# Editing a nanobody against an AraC-type arabinose-binding domain

The target is a bacterial AraC-type arabinose-binding/dimerisation domain-containing protein, possibly just one domain of it.

Target sequence: MIKAYKLYTDATGNSKVVKGYVPDRQHLPAHQLEFKETPSPAAYDWHPAPCLQYVLTLSGQLEFTTSAAQVFLLKPGDVLLAADLTGAGHKWRLLDDTPWRRAYIRLHSLEDAGFIEDQEQDPL

Starting nanobody, numbered sequentially along the chain: QVQLQESGGGLVQAGGSLRLSCAASGGTSSIYRMAWFRQAPGKAREFAAGIFWRDGNTDYEDSVKGRFTISRDNAKNTMYLQMNSLKPEDTAVYYCAAQVLRPGSIIDPTKDFKYWGKGTQVTVSS

All structures and outcomes here were computed, and none was confirmed by experiment.

Round 1. As a result of I107N, predicted affinity fell sharply. Ile107, in the binder's CDR3, had made a backbone-to-backbone hydrogen bond with the target's Val71, and the variant had no reliable binding pose. Asparagine offers the same backbone groups, so isoleucine's hydrophobic, branched side chain may have helped hold that pairing in place.

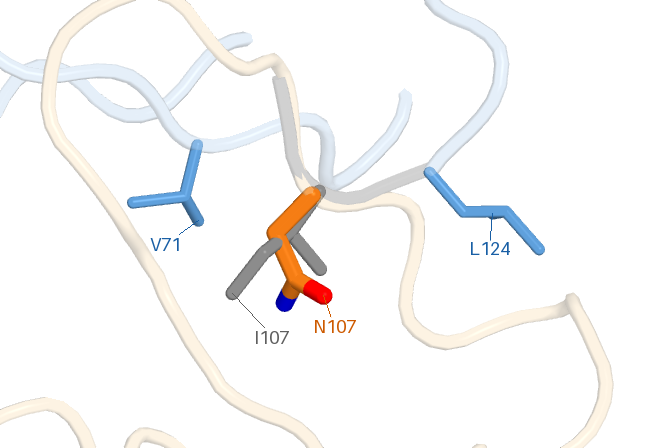
I107N near Val71 and Leu124, with the old side chain in gray, the new one in orange and target residues in blue. Here and below, any dashes link polar atoms that lie close in one sampled model; the text counts only contacts that most of the models share.

Round 2. There was reason to expect that G104S/S105G made binding much weaker. In CDR3, the backbone of Gly104 had hydrogen-bonded to the target's Tyr5 and Lys19, while Ser105 only grazed Tyr5, Val71 and Phe72. The variant could not be placed with confidence. Moving the glycine may have altered the loop's shape, but neither edit could be blamed alone.

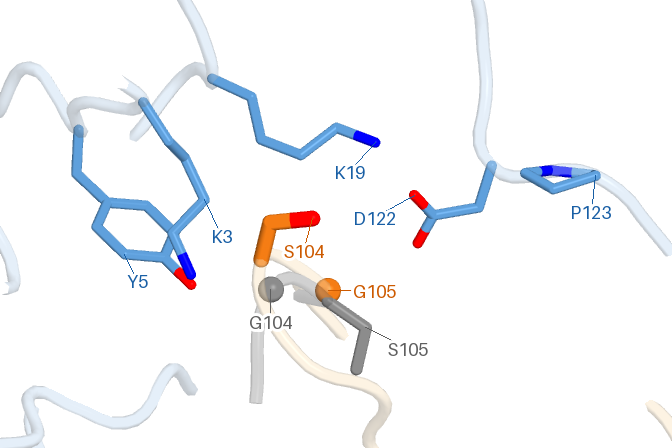
G104S/S105G with the target's Lys3, Tyr5, Lys19 and Asp122.

Round 3. Y115S, in the binder's CDR3, had a neutral influence on predicted binding. Neither tyrosine nor serine kept up any contact with the target, which probably explains why the ring was dispensable. The starting design remained the template.

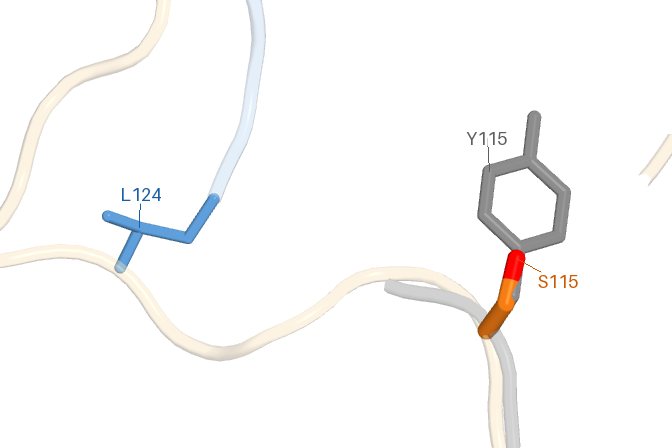
Y115S with the target's Leu124.

Round 4. Applied to this binder, D108Y was predicted to be highly detrimental. Asp108 in CDR3 had only brushed the target's Gln70, yet tyrosine left no dependable pose. So light a contact does not explain the loss. Perhaps the small, charged side chain helped shape the loop.

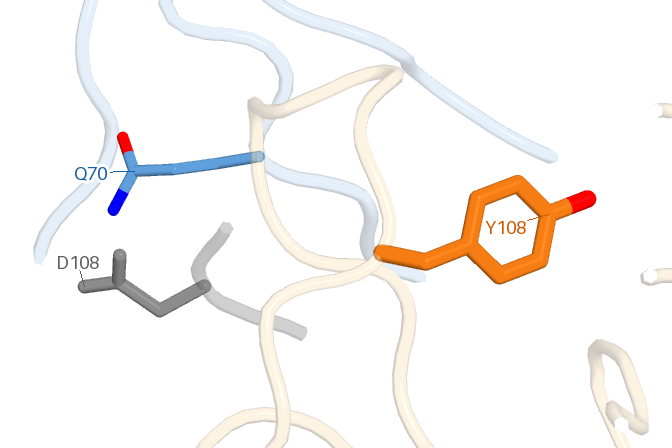
D108Y laid onto the template's pose, near the target's Gln70.

Round 5. Owing to G104R, the modelled complex weakened greatly. Gly104 had made backbone hydrogen bonds to the target's Tyr5 and Lys19, whereas the arginine variant found no convincing pose. A positive charge may have been unwelcome so close to the target's Lys3 and Lys19.

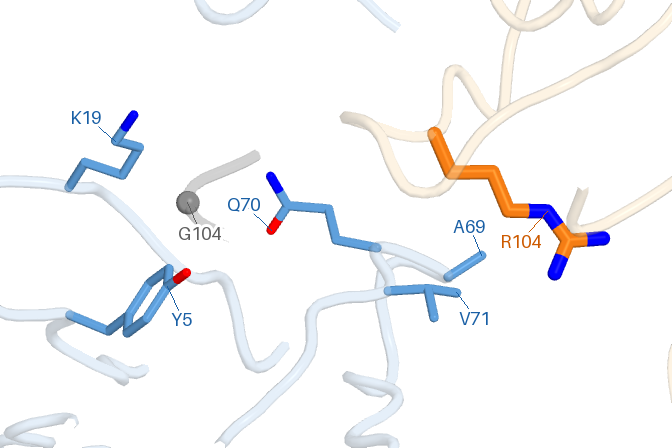
G104R laid onto the template's pose, with the target's Tyr5, Lys19 and Val71.

Round 6. With S105R, predicted affinity was neither gained nor lost. Like serine, arginine made only glancing contact with the target's Tyr5, Val71 and Phe72. This position apparently had room for a long side chain, and the template stayed as it was.

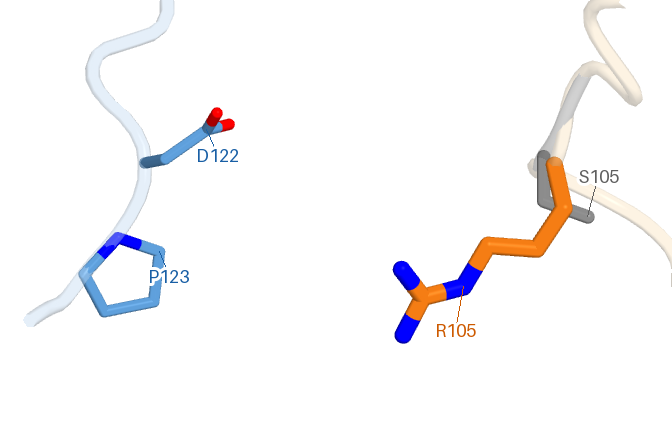
S105R near the target's Asp122 and Pro123.

Round 7. There was reason to expect that G104W made binding stronger. Tryptophan kept glycine's backbone hydrogen bonds to Tyr5 and Lys19 and added packing against the target's Lys3, Ala4, Tyr5, Lys19 and Tyr21. Its broad, uncharged ring plausibly suited this patch of tyrosine rings and lysine carbon chains. Elsewhere, the binder's Tyr32 reached Glu63, Pro109 shifted from Ala69 and Gln70 to Val71, and Pro103 left Leu73. This variant became the template.

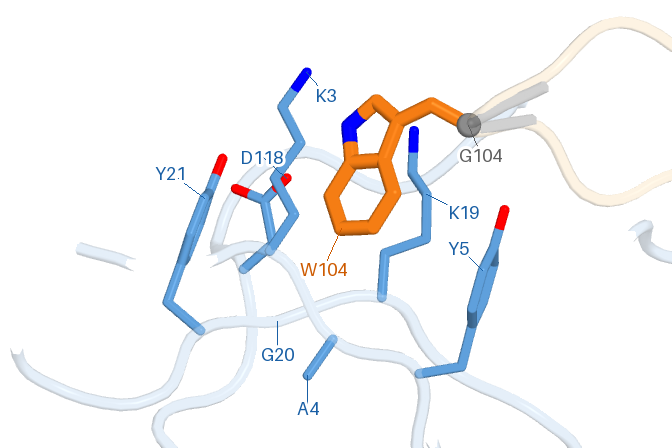
G104W among the target's Lys3, Ala4, Tyr5, Lys19 and Tyr21.

Round 8. Y32I/D108Q, spanning CDR1 and CDR3, strongly disfavored binding in the prediction. Tyr32 had rested against the target's Glu63 and Val71, but isoleucine scarcely reached Glu63. Gln108 leaned on Gln70, where aspartate had skimmed Ala68 and Ala69. The binder's Arg54 also lost a hydrogen bond to the backbone of the target's Leu95. Losing the ring's reach could have mattered, although the two edits could not be separated.

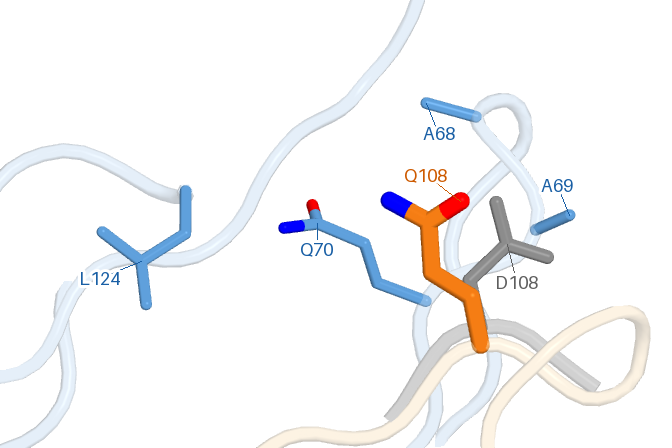
D108Q with the target's Ala68, Ala69 and Gln70.

Round 9. Applied to the template, I106E was predicted to be very harmful to binding. Ile106 in CDR3 had nestled among the target's Tyr5, Val17, Val18, Lys19 and Gln70, with a backbone hydrogen bond to Asp122. Glutamate gave no trustworthy pose. Burying a charge in this largely nonpolar site was probably costly, even with a lysine nearby.

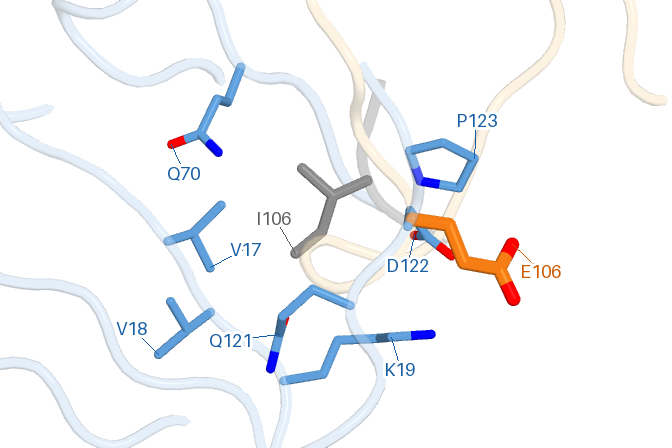
I106E laid onto the template's pose, with the target's Val17, Val18, Lys19, Gln70 and Asp122.

Round 10. Owing to W104L, the predicted complex weakened considerably. Leucine kept both backbone hydrogen bonds and still lay against the target's Lys3 and Tyr5, but gave up tryptophan's packing with Ala4, Lys19 and Tyr21. The bond from the binder's Arg54 to Leu95 disappeared too. Hydrophobicity alone seemed insufficient to replace the wide, flat ring.

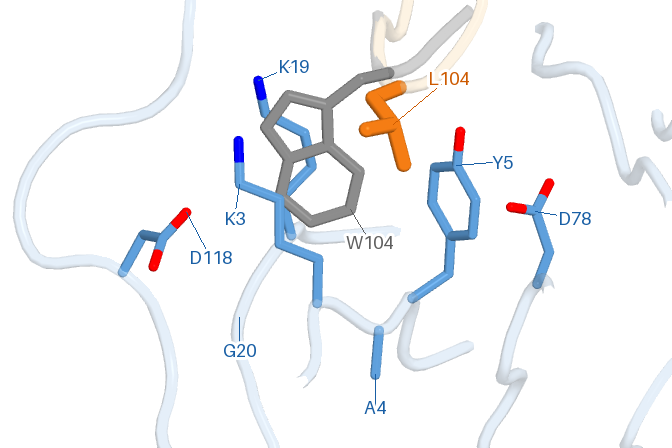
W104L with the target's Lys3, Ala4, Tyr5 and Lys19.

Round 11. S105D left predicted affinity about where it was. Aspartate still grazed the target's Tyr5, Val71 and Phe72 but lost serine's faint contacts with Lys19 and Asp122, and the binder's Trp104 slipped off Tyr21. With both charges now tolerated, position 105 looked fairly exposed. The edit was not kept.

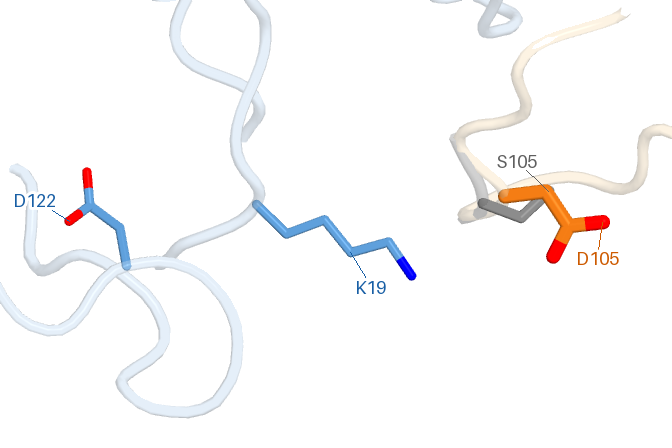
S105D near the target's Lys19 and Asp122.

Round 12. There was reason to expect that L101A made binding weaker. Leu101 in CDR3 had covered the target's Val71, Phe72 and Leu73, while alanine reached only Leu73. The binder rearranged around it: Tyr32 gained contact with Leu73 and a hydrogen bond to Glu63, Arg54 swapped its hydrogen bond from Leu95 to Gln61, and Pro103 left Lys75. These adjustments apparently could not make up for the lost hydrophobic cover.

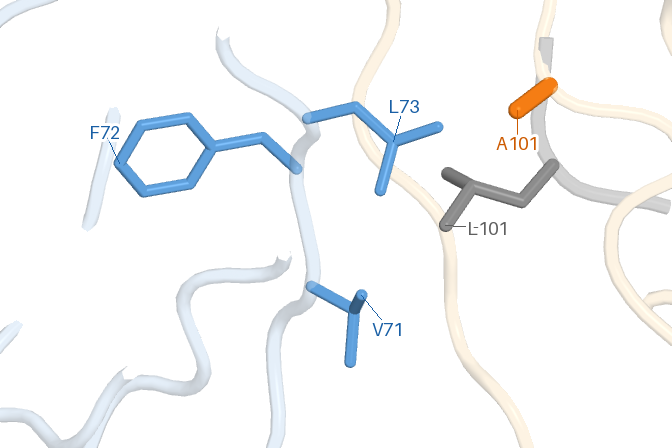
L101A against the target's Val71, Phe72 and Leu73.

Round 13. S105M, within the binding loop, favored predicted binding. Methionine only brushed the target's Tyr5, Val71, Phe72 and Asp122, all of which serine had also grazed, so the contacts did not explain the gain. A flexible, nonpolar side chain may simply have suited this edge of the interface. The template now carried G104W/S105M.

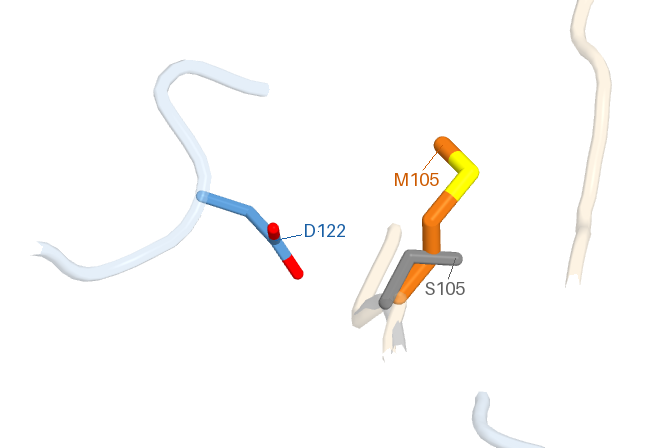
S105M near the target's Asp122.

Round 14. Applied to this template, Y32S/I106S was predicted to be severely detrimental. Small polar residues replaced both the ring lying on the target's Glu63 and Val71 and the isoleucine seated by Val17 and Val18, and no credible pose remained. Lost packing was the likely cause, though each edit's share was unknown.

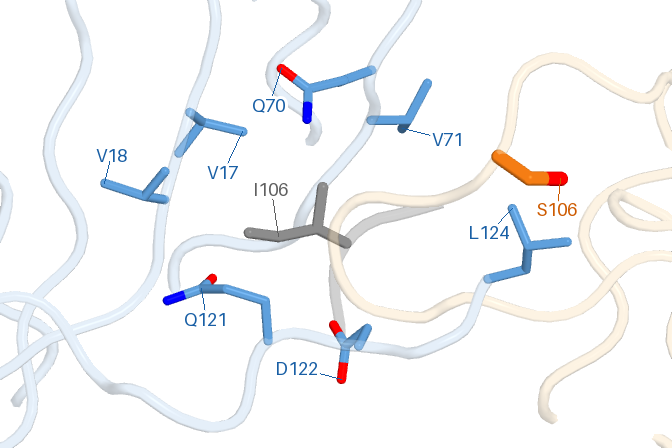
I106S laid onto the template's pose, with the target's Val17, Val18, Gln70 and Asp122.

Round 15. Owing to L101D/P109E, the computed complex weakened drastically. The binder's Leu101 had sat on the target's Val71 and Leu73, and Pro109 on Val71. With both made acidic, the nanobody had no well-defined placement. Charges were probably a poor match for this hydrophobic stretch of strand, but either edit or both could have been responsible.

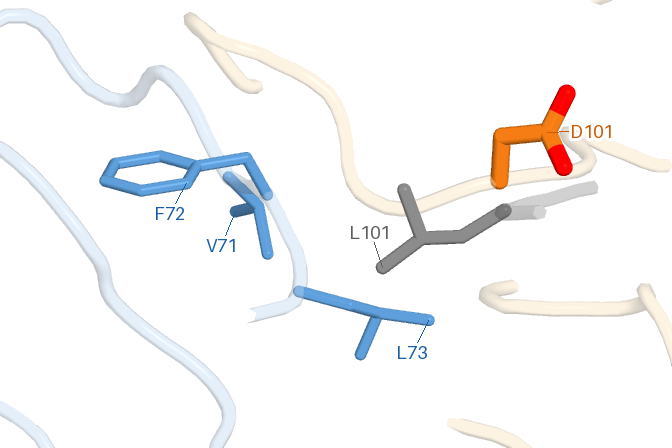
L101D laid onto the template's pose, with the target's Val71, Phe72 and Leu73.

Round 16. As a result of P103D/P109L, both in CDR3, predicted affinity rose. Asp103 kept proline's contact with the target's Lys75 and added a salt bridge to it. Leu109 kept Val71, gained packing on Ala69 and formed a backbone-to-backbone hydrogen bond with it, plausibly because leucine has the backbone NH that proline lacks. The binder's Met105 also settled against Asp122, while Asp108 left Ala69. Neither edit could be credited alone, and both joined the template.

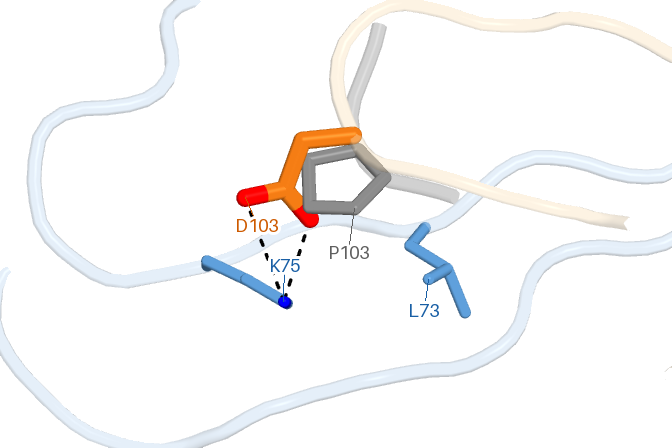
P103D with the target's Leu73 and Lys75.

The best design overall carried P103D/G104W/S105M/P109L. It had a confidently modelled interface and was predicted to bind far better than the starting nanobody.

Final sequence: QVQLQESGGGLVQAGGSLRLSCAASGGTSSIYRMAWFRQAPGKAREFAAGIFWRDGNTDYEDSVKGRFTISRDNAKNTMYLQMNSLKPEDTAVYYCAAQVLRDWMIIDLTKDFKYWGKGTQVTVSS

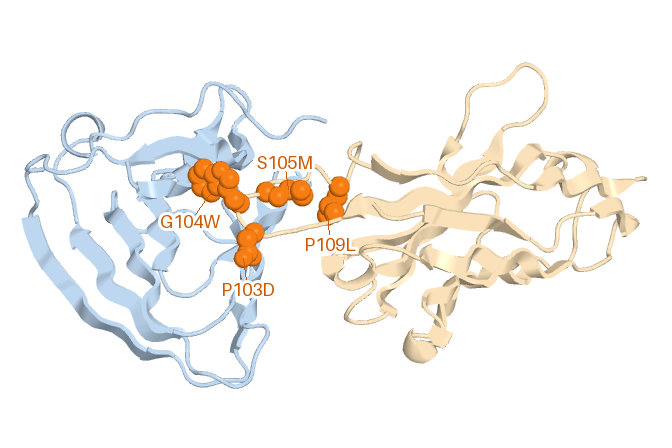
The whole final complex, with the target in pale blue, the binder in pale orange and the side chains that differ from the start as orange spheres.

Against this target, the predictions favor a CDR3 that combines backbone hydrogen bonds with nonpolar packing. Binder position 104 does best with tryptophan, spread over the target's Lys3, Ala4, Tyr5, Lys19 and Tyr21. Position 106 favors a hydrophobic residue such as isoleucine beside Val17 and Val18, and position 107 favors isoleucine at the backbone pairing with Val71. Leucine at 101 covers Val71 and Leu73, and methionine is modestly preferred at the tolerant position 105. Aspartate at 103, facing Lys75, and leucine at 109, bonded to Ala69, are favored as a pair.

Outside CDR3, the final model has the binder's Tyr32 on Glu63 and Val71, Arg54 bonded to the backbone of Leu95, and Asp55 in a salt bridge with Arg93, though none of these binder residues was edited alone.

The predictions argue against arginine or leucine in place of the best residue at 104, a charge at 106, asparagine at 107, alanine at 101 and tyrosine at 108. On the weaker evidence of paired edits, they also argue for keeping Tyr32 and for keeping acidic side chains off the target's hydrophobic stretch from Val71 to Leu73.